# Designing an antibody against a DUF2188 domain-containing protein from Amycolatopsis

Target sequence: MAEGDVQTFYSERDGKWKNQVEGRKRASSTSDTKAEAQQAGRELAKNRGVTHVVRKKDGEIAETHDYS

Starting antibody Fv: VH: QVQLQESGPGLVKPSETLSLTCAVSGHSISSGFYWGWIRQPPGRGLEWIGSIFSSGTTYTNPSLKSRATISVDTSKNQFSLKLNSVTAADTAVYYCARLGVVDSSLYYWGQGTLVTVSS VL: DIQLTQSPSFLSASVGDRVTIICRASQGDDYYLAWYQQKPGKAPKLLIYADDFLKSGVPSRFSGSGSGTEFTLTISSLQPEDFATYYCQQANIRVITFGQGTKVEIK

Modelled complex:
């Protein structure tokens, strides 16, 4: 994956699922559930024409979707 | 449990290429993290050299970009550093590490290997 | 590129002292800051990540704070095992930068 890609991940710090553009710390969105965050992250990645990476709570990648 | 181990020659002659390999165990190098190289000259501070993702995406310290090459071998679960045209200033302990998911903090470190550049 | 300057570069303290180390960035960025502890002959150890979040297994006497251009590592009551060198790090994936380090010595 590369800078500019969208990540859906679980933040231990905040106890929330988040979407974040790689290389930036500010979240684009937060959600209480993985499903909600994943849906929002997919739309963000489609609109940006980039890859969407969905991570498990342990940080490992579960899914990768290329919308470029 | 993620473990990282540096390997390579401890002595390199000036103007030659420094080559190091980091062997990753306990997890796949393709599990979705960036992997980094950091060095520390004796008695001095830490300097990030560069980082690589399993796809080959690489970021390198601008001060070293002309001389440093980082590569990954997913079949061996290893990543490597080559530093060309070394001088005494490249004498350092070299560490490999794994970066965090959304931050670029260095969560797991190898124990380090000293590389001396000397005739 | 950003520069990180730590203050102080050296400090002498007694067991039980409250210790404060400051990391200043040359410009404010949208990137996390981390803190590391390093003892002689050992690899650095991550203490604080994501500006102020304590890594699992690190004693609660360690804390991080700050934002923008100024960040602080605090040790509320210095213990014998805390005498080490401390580094801050800005976690910009494109250019990772460390502070010059702060050596904490026994007084």
């Amino acid at each position: 994956m590369a800078e500019g890609d969208v990540q859906t991940f679980y933040s231990e710090r905040d106890g929330k699922w988040k979407n974040q553009v790689e290389g930036r710390k500010r979240a684009s969105s937060t959600s209480d559930t993985k499903a909600e965050a994943q849906q929002a992250g997919r739309e963000l990645a489609k609109n940006r024409g980039v890859t969407h990476v969905v991570r498990k709570k342990d940080g490992e990648i579960a899914e990768t979707h290329d919308y470029s | 449990q993620v473990q990282l181990q540096e390997s390579g020659p401890g002595l390199v002659k000036p103007s030659e290429t420094l080559s190091l390999t980091c062997a990753v165990s306990g997890h796949s190098i393709s599990s979705g993290f960036y992997w980094g190289w950091i060095r520390q000259p004796p008695g001095r501070g830490l300097e990030w050299i560069g980082s690589i993702f399993s796809s080959g995406t690489t970021y390198t310290n601008p001060s070293l970009k002309s001389r440093a090459t980082i590569s990954v071998d997913t079949s061996k679960n290893q990543f490597s550093l080559k530093l060309n045209s070394v001088t005494a200033a490249d004498t350092a302990v070299y560490y490999c590490a794994r970066l965090g998911v959304v931050d670029s903090s260095l969560y797991y470190w190898g124990q380090g290997t000293l590389v001396t550049v000397s005739s | 590129d950003i520069q990180l300057t730590q203050s102080p570069s050296f400090l002498s303290a007694s067991v039980g002292d409250r210790v404060t180390i400051i990391c200043r960035a040359s410009q404010g960025d949208d990137y996390y800051l981390a803190w590391y502890q390093q003892k002689p002959g050992k690899a650095p150890k991550l203490l604080i990540y994501a500006d102020d979040f304590l890594k699992s297994g690190v004693p609660s006497r360690f804390s991080g704070s700050g934002s923008g251009t100024e960040f602080t590592l605090t040790i509320s009551s210095l213990q014998p095992e805390d005498f080490a060198t401390y580094y801050c790090q800005q976690a910009n994936i494109r250019v990772i930068t460390f502070g010059q380090g702060t050596k904490v010595e026994i007084k």

Heavy-chain residues carry the prefix H:, light-chain residues L:, and target residues none. Numbering is sequential along each chain rather than by an antibody scheme. Every structure and binding effect here is computed, not measured.

The site combines strands and loops. At the start, the heavy chain meets the target's N-terminus (Met1 to Glu3), the strand residues Phe9, Gln20 and Arg55, and the loop from Gly59 to Ile61. The light chain forms salt bridges with Glu3, Arg13 and Lys25. Each mutant is built on and compared with the template, the best design so far.

## 1. L:Asp29→Ile

The L:Asp29→Ile change is predicted to be neutral for binding. Neither side chain makes a lasting target contact from this CDR-L1 position, which may be why trading a charge for a hydrocarbon matters little. H:Val101 gains contact with Phe9, but the starting design remains the template.

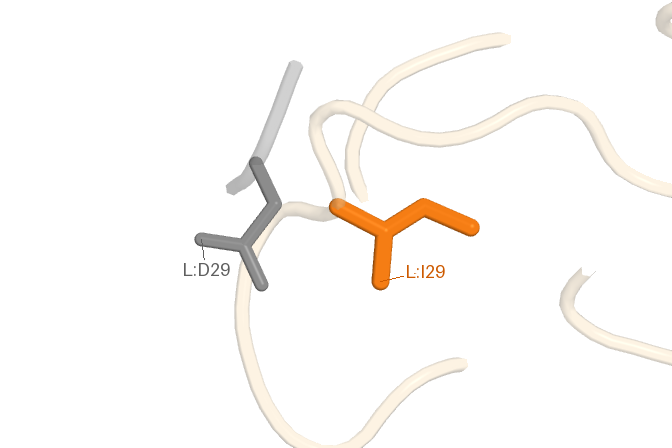
L:Asp29→Ile, with no target residue near enough to draw; close-ups show old side chains in gray, new ones in orange and target residues in blue. Only one of the repeated predictions is pictured each time, with dashes for its possible hydrogen bonds; some don't hold up in repeat predictions, and the text doesn't count them.

## 2. H:Ser31→His and H:Val102→Tyr

On this prediction, H:Ser31→His with H:Val102→Tyr would make binding stronger. In CDR-H1, histidine keeps serine's contacts with Glu60 and Ile61 and adds a hydrogen bond to Glu60. In CDR-H3, tyrosine lies against Phe9, as valine does, while its backbone now hydrogen-bonds to Gln20. New hydrogen bonds also link H:Tyr34 to Glu22 and the H:Val101 backbone to Gln7. This mutant cannot divide the credit, and both changes enter the template.

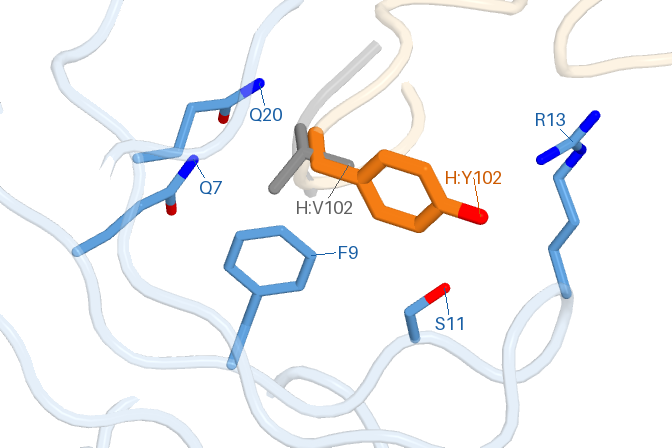
H:Val102→Tyr beside Gln7, Phe9, Ser11, Arg13 and Gln20.

## 3. L:Asp51→Ile

Binding is modelled for L:Asp51→Ile, which hurts it severely. The CDR-L2 aspartate forms a salt bridge with Lys25, and without it the complex cannot be modelled reliably. Isoleucine offers the lysine no countercharge, a likely reason for the loss. The aspartate stays.

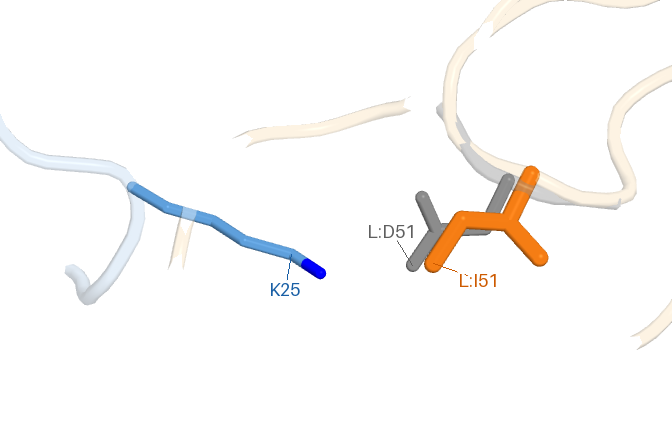
L:Asp51→Ile near Lys25, with the mutant overlaid on the template's pose.

## 4. H:Val101→Gly

For predicted binding, H:Val101→Gly is inconsequential. This CDR-H3 valine rests against Arg55 and Gly59 and hydrogen-bonds to Gln7 through its backbone. Glycine gives up those contacts, but its backbone bonds to Arg55, and L:Phe53 gains contact with Glu12. The valine side chain appears dispensable, though the template keeps it.

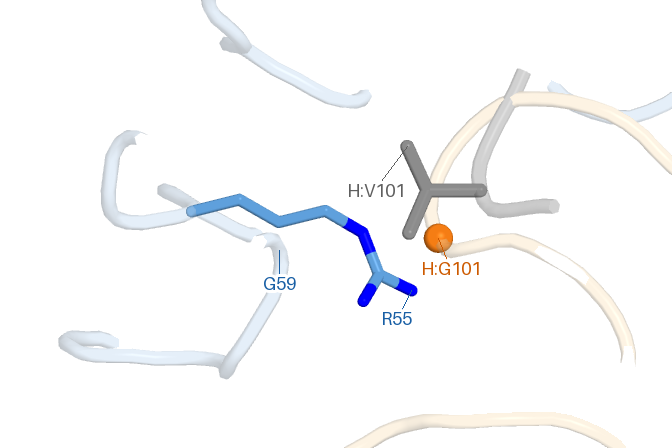
H:Val101→Gly beside Arg55 and Gly59.

## 5. H:Tyr102→Thr

In silico, the H:Tyr102→Thr mutant's affinity declines relative to the template. Threonine still touches Phe9, but the backbone bond to Gln20 disappears. H:Tyr34 also loses Glu22, and L:Asp30 loses its backbone bond with Lys25. A small, branched side chain seems to support the surrounding interface less well than the ring, so tyrosine stays.

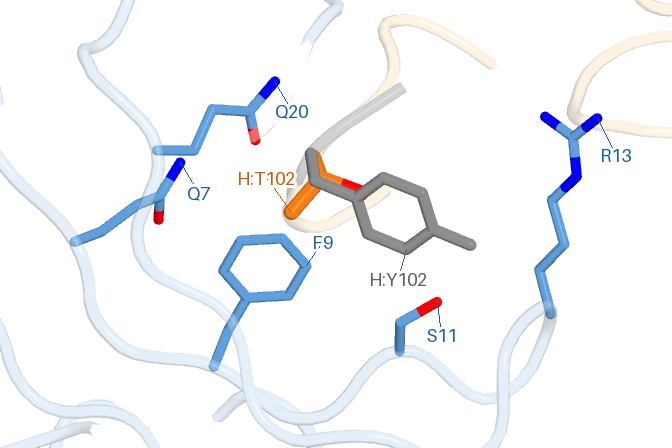
H:Tyr102→Thr among Gln7, Phe9, Ser11, Arg13 and Gln20.

## 6. L:Ile93→Val

The L:Ile93→Val change is predicted to help binding. In CDR-L3, isoleucine only grazes Glu22, whereas valine, one carbon smaller, settles against Gly23. L:Asp29 gains a salt bridge with Lys25, while H:Tyr34, L:Asp30 and L:Arg94 lose some packing. The shorter side chain may fit this target loop more easily, and it joins the template.

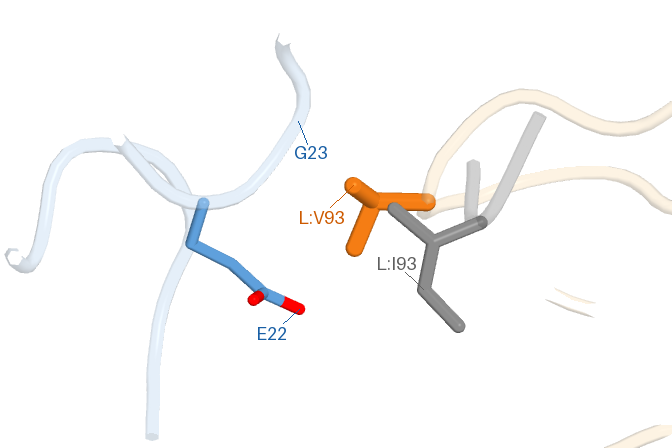
L:Ile93→Val beside Glu22 and Gly23.

## 7. H:Tyr59→Phe and L:Ala50→Pro

On this prediction, H:Tyr59→Phe with L:Ala50→Pro would make binding much weaker. In the template, the CDR-H2 tyrosine just brushes Ala2 and Glu3, and the CDR-L2 alanine brushes Arg13. The mutant has no dependable binding geometry. Phenylalanine removes a hydroxyl, while proline removes a backbone NH and constrains its loop. Either could be responsible, and neither is kept.

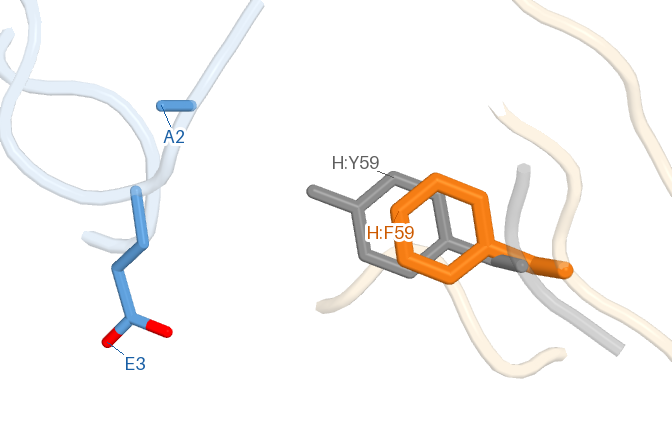
H:Tyr59→Phe near Ala2 and Glu3.

## 8. H:Tyr102→Phe and L:Asp52→Ser

Binding is computed for H:Tyr102→Phe with L:Asp52→Ser, which together hurt it greatly. The template's tyrosine meets Phe9 and Gln20, and its CDR-L2 aspartate pairs with Arg13. The mutant's placement on the target is uncertain. Phenylalanine preserves the ring, whereas serine cannot form a salt bridge, so the lost charge is a plausible cause, but the missing tyrosine hydroxyl may also matter. Both changes are dropped.

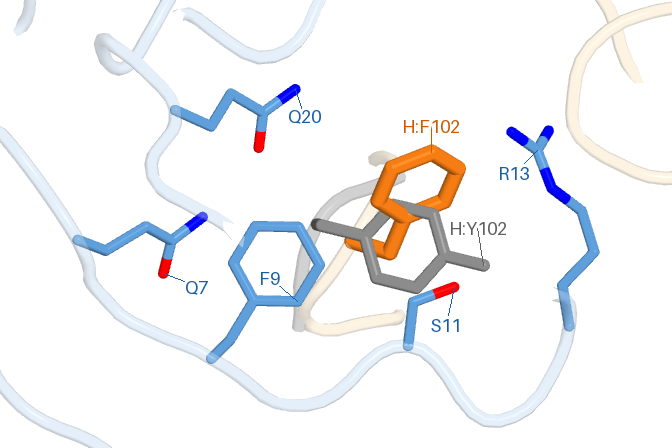
H:Tyr102→Phe with Gln7, Phe9, Ser11, Arg13 and Gln20.

## 9. H:Phe53→Leu

For predicted binding, H:Phe53→Leu is very harmful. Both side chains contact Met1 from CDR-H2. Elsewhere, H:His27 loses Glu60, the H:Tyr102 backbone loses Gln20, and L:Asp29 loses Lys25. The broad, flat ring may seat the target in a way leucine cannot, although the local contact does not explain so large a drop. Phenylalanine stays.

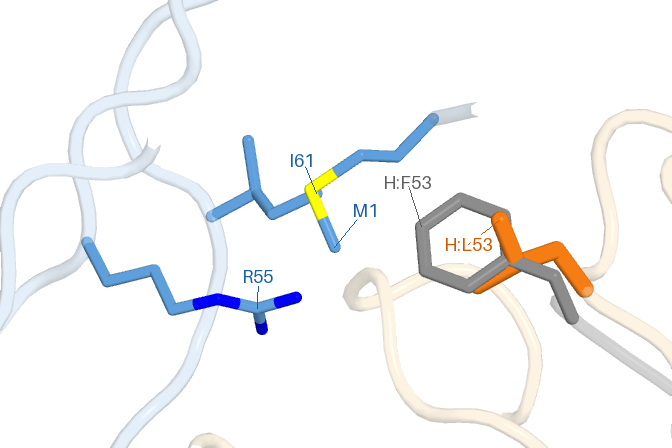
H:Phe53→Leu near Met1, Arg55 and Ile61.

## 10. H:His31→Ser

In silico, the H:His31→Ser mutant's affinity improves over the template. Restoring serine removes the hydrogen bond to Glu60 but preserves packing there and the backbone bond with Ile61. H:Tyr59 now bonds to the Glu3 backbone, the L:Tyr31 backbone bonds to Lys25, and L:Arg94 regains packing with Glu3. The L:Asp29 salt bridge and the L:Val93 contact with Gly23 disappear.

Serine returns to the template. The result suggests that H:Tyr102 drove the gain in mutant 2, although the background now includes L:Val93.

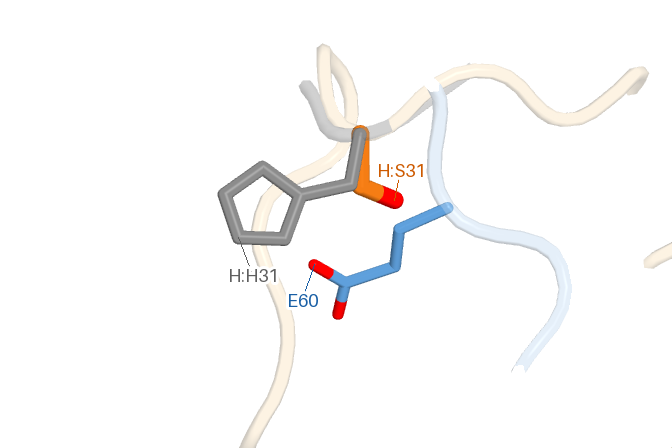
H:His31→Ser beside Glu60.

## 11. L:Ala50→Lys

The L:Ala50→Lys change is predicted to hurt binding badly. The alanine's backbone hydrogen-bonds to Arg13 in this template, and the lysine mutant yields no trustworthy model of the complex. A long, positive side chain could crowd or repel the arginine. Alanine, which is retained, may suit the position by being small and leaving the backbone unconstrained.

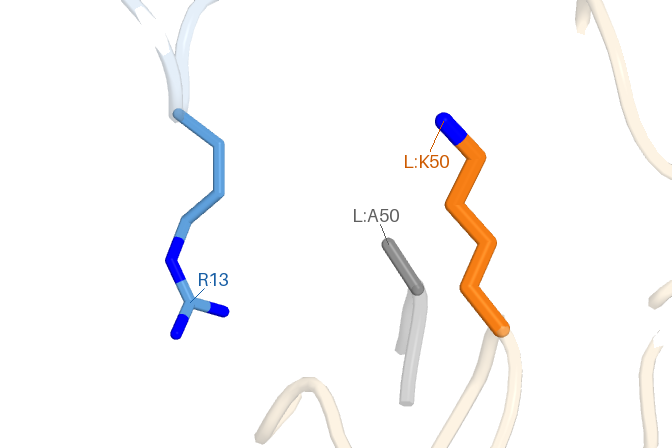
L:Ala50→Lys next to Arg13.

## 12. H:Phe33→Trp and H:Tyr59→Phe

On this prediction, H:Phe33→Trp with H:Tyr59→Phe would make binding far weaker. In CDR-H1, phenylalanine covers Gly59 and Glu60, but tryptophan keeps only Gly59. Without its hydroxyl, H:Phe59 loses the bond to the Glu3 backbone, and H:Thr57 also lets go of Met1. New contacts, including a salt bridge from L:Arg94 to Glu22, evidently do not compensate.

Both changes are dropped. H:Tyr59→Phe also appears in mutant 7, which makes it suspect, but neither mutant isolates it.

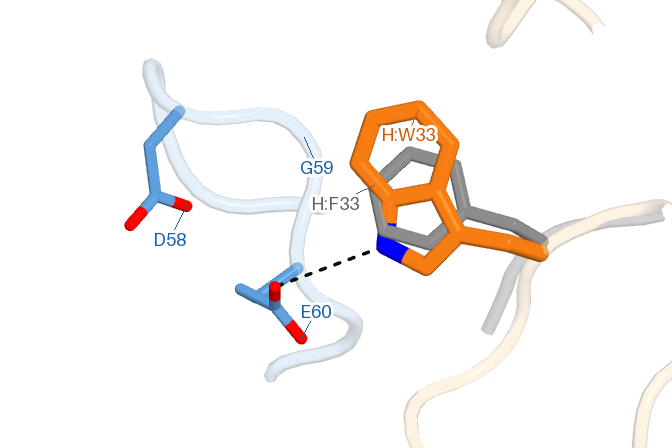
H:Phe33→Trp beside Asp58, Gly59 and Glu60.

## 13. L:Tyr32→Trp

Binding is modelled for L:Tyr32→Trp, which helps it. The CDR-L1 tyrosine lies along Lys25 and hydrogen-bonds to its backbone. Tryptophan keeps only the packing, while L:Asp30 gains a bond to that backbone and contact with Arg24. The larger ring probably offers a better surface for the lysine's long side chain. Tryptophan enters the template.

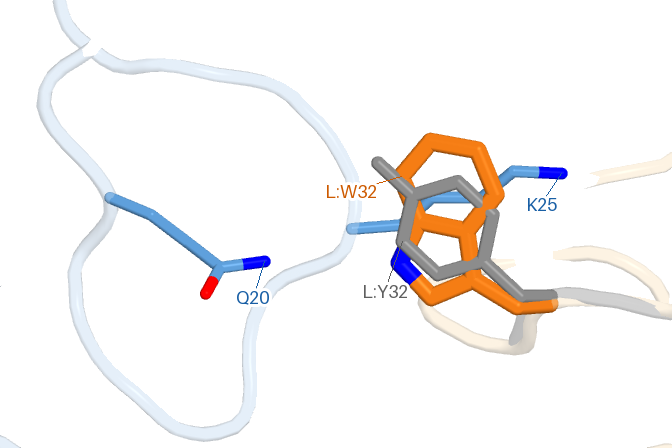
L:Tyr32→Trp with Gln20 and Lys25.

## 14. H:Tyr107→Lys

For predicted binding, H:Tyr107→Lys is beneficial. Neither residue has a persistent target contact from this CDR-H3 position, and hydrogen bonds are lost from H:Tyr34 to Glu22 and from H:Thr57 to Met1. The contacts therefore do not explain the gain, which might reflect loop shape or overall charge. Lysine is carried forward.

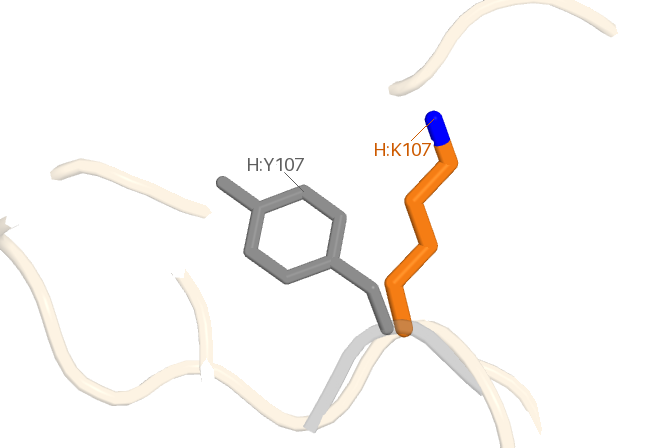
H:Tyr107→Lys, with no target residue close enough to show.

## 15. L:Tyr31→Thr

In silico, the L:Tyr31→Thr mutant's affinity is on par with the template. This CDR-L1 residue bonds to Lys25 through its backbone, which threonine does too, so the ring seems unnecessary. Nearby, L:Arg94 switches its salt bridge from Glu3 to Glu22, L:Val93 shifts from Glu22 to Gly23, and L:Trp32 reaches Arg13. The template is unchanged.

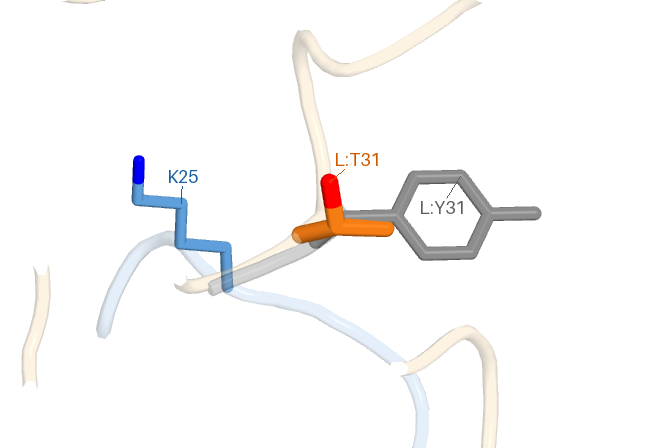
L:Tyr31→Thr beside Lys25.

## 16. H:Ser55→Asp

The H:Ser55→Asp change is predicted to be neutral for binding. From CDR-H2, serine makes only glancing contact with Met1. Aspartate hydrogen-bonds to the Met1 backbone, while H:Phe53 loses contact with Ile61. These effects may cancel, or the new bond may barely repay the cost of taking a carboxylate out of water. Serine stays.

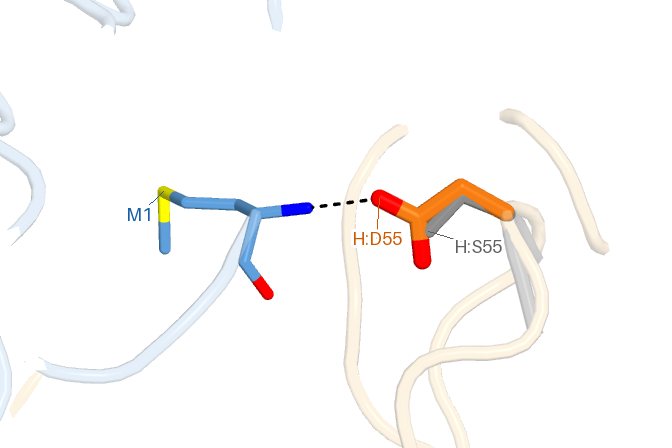
H:Ser55→Asp next to Met1.

## 17. H:Val101→Trp

On this prediction, H:Val101→Trp would make binding no different. Tryptophan keeps valine's backbone bond to Gln7 and its contacts with Phe9, Arg55 and Gly59, and extends to Asp58. H:Phe53 loses Ile61. There appears to be room for a large ring but no net reward for it, and the template keeps valine.

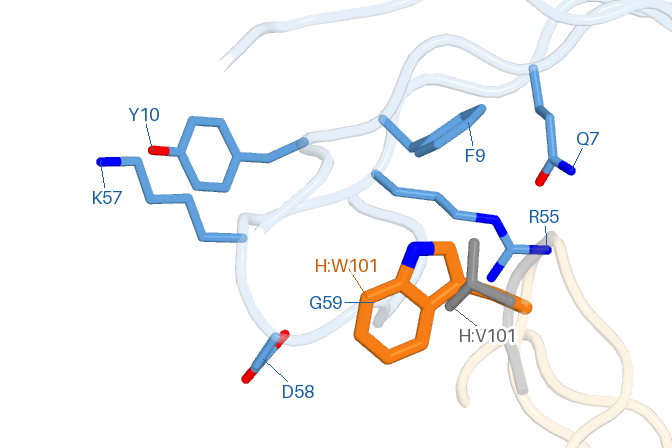
H:Val101→Trp among Gln7, Phe9, Arg55, Asp58 and Gly59.

## 18. H:Val101→Gln

Binding is computed for H:Val101→Gln, which neither helps nor hurts it. Glutamine retains the backbone bond to Gln7 and contact with Arg55 but gives up Phe9 and Gly59, and H:Phe53 again loses Ile61. Glycine, tryptophan and glutamine all match valine while making a backbone hydrogen bond, so the main chain may matter more here than the side chain. Valine remains.

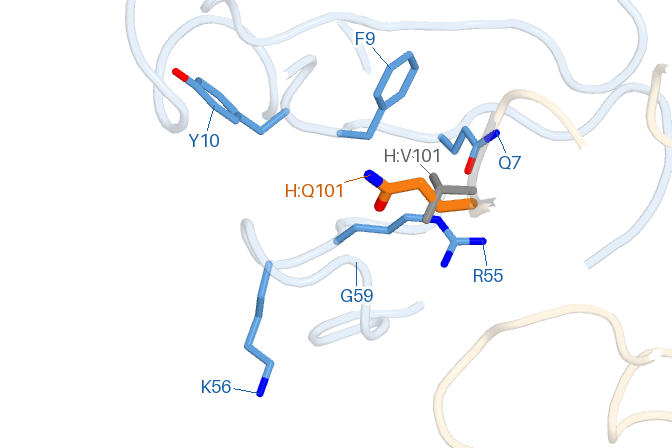
H:Val101→Gln near Gln7, Phe9, Arg55 and Gly59.

## The resulting design

The best design is mutant 14, which differs from the start by H:Val102→Tyr, H:Tyr107→Lys, L:Tyr32→Trp and L:Ile93→Val. It is predicted to bind far better than the starting antibody, and its interface is modelled with confidence.

Final sequence: VH: QVQLQESGPGLVKPSETLSLTCAVSGHSISSGFYWGWIRQPPGRGLEWIGSIFSSGTTYTNPSLKSRATISVDTSKNQFSLKLNSVTAADTAVYYCARLGVYDSSLKYWGQGTLVTVSS VL: DIQLTQSPSFLSASVGDRVTIICRASQGDDYWLAWYQQKPGKAPKLLIYADDFLKSGVPSRFSGSGSGTEFTLTISSLQPEDFATYYCQQANVRVITFGQGTKVEIK

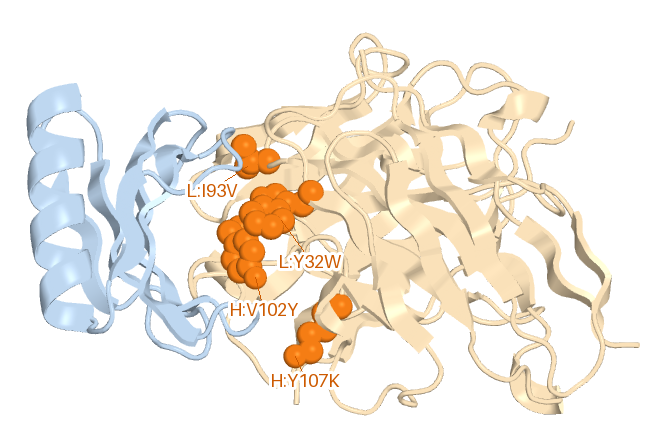
The final complex, with the target in pale blue, the binder in pale orange and side chains that differ from the start as orange spheres.

## What this target wants from a binder

Around the target's basic residues, the predictions favor acidic and aromatic partners: L:Asp51 and L:Trp32 at Lys25, and L:Asp52 and L:Phe53 at Arg13. They also favor the small L:Ala50 beside Arg13 and valine over isoleucine at L:93. L:Arg94 supplies a countercharge for Glu3.

On the heavy chain, they favor H:Tyr102 against Phe9, H:Phe53 against Met1 and Ile61, and serine over histidine at H:31. Lysine is preferred at H:107 for reasons the contacts leave open. H:Phe33 and H:Tyr59 are prudent to keep, although the evidence for them, as for L:Asp52, comes only from paired changes.

H:101, H:55, L:29 and L:31 tolerate the substitutions tried, and an extra contact does not by itself improve predicted binding. The predictions argue against removing the CDR-L2 acids, placing a long positive side chain beside Arg13, or replacing the rings at H:53 and H:102 with smaller, nonaromatic side chains.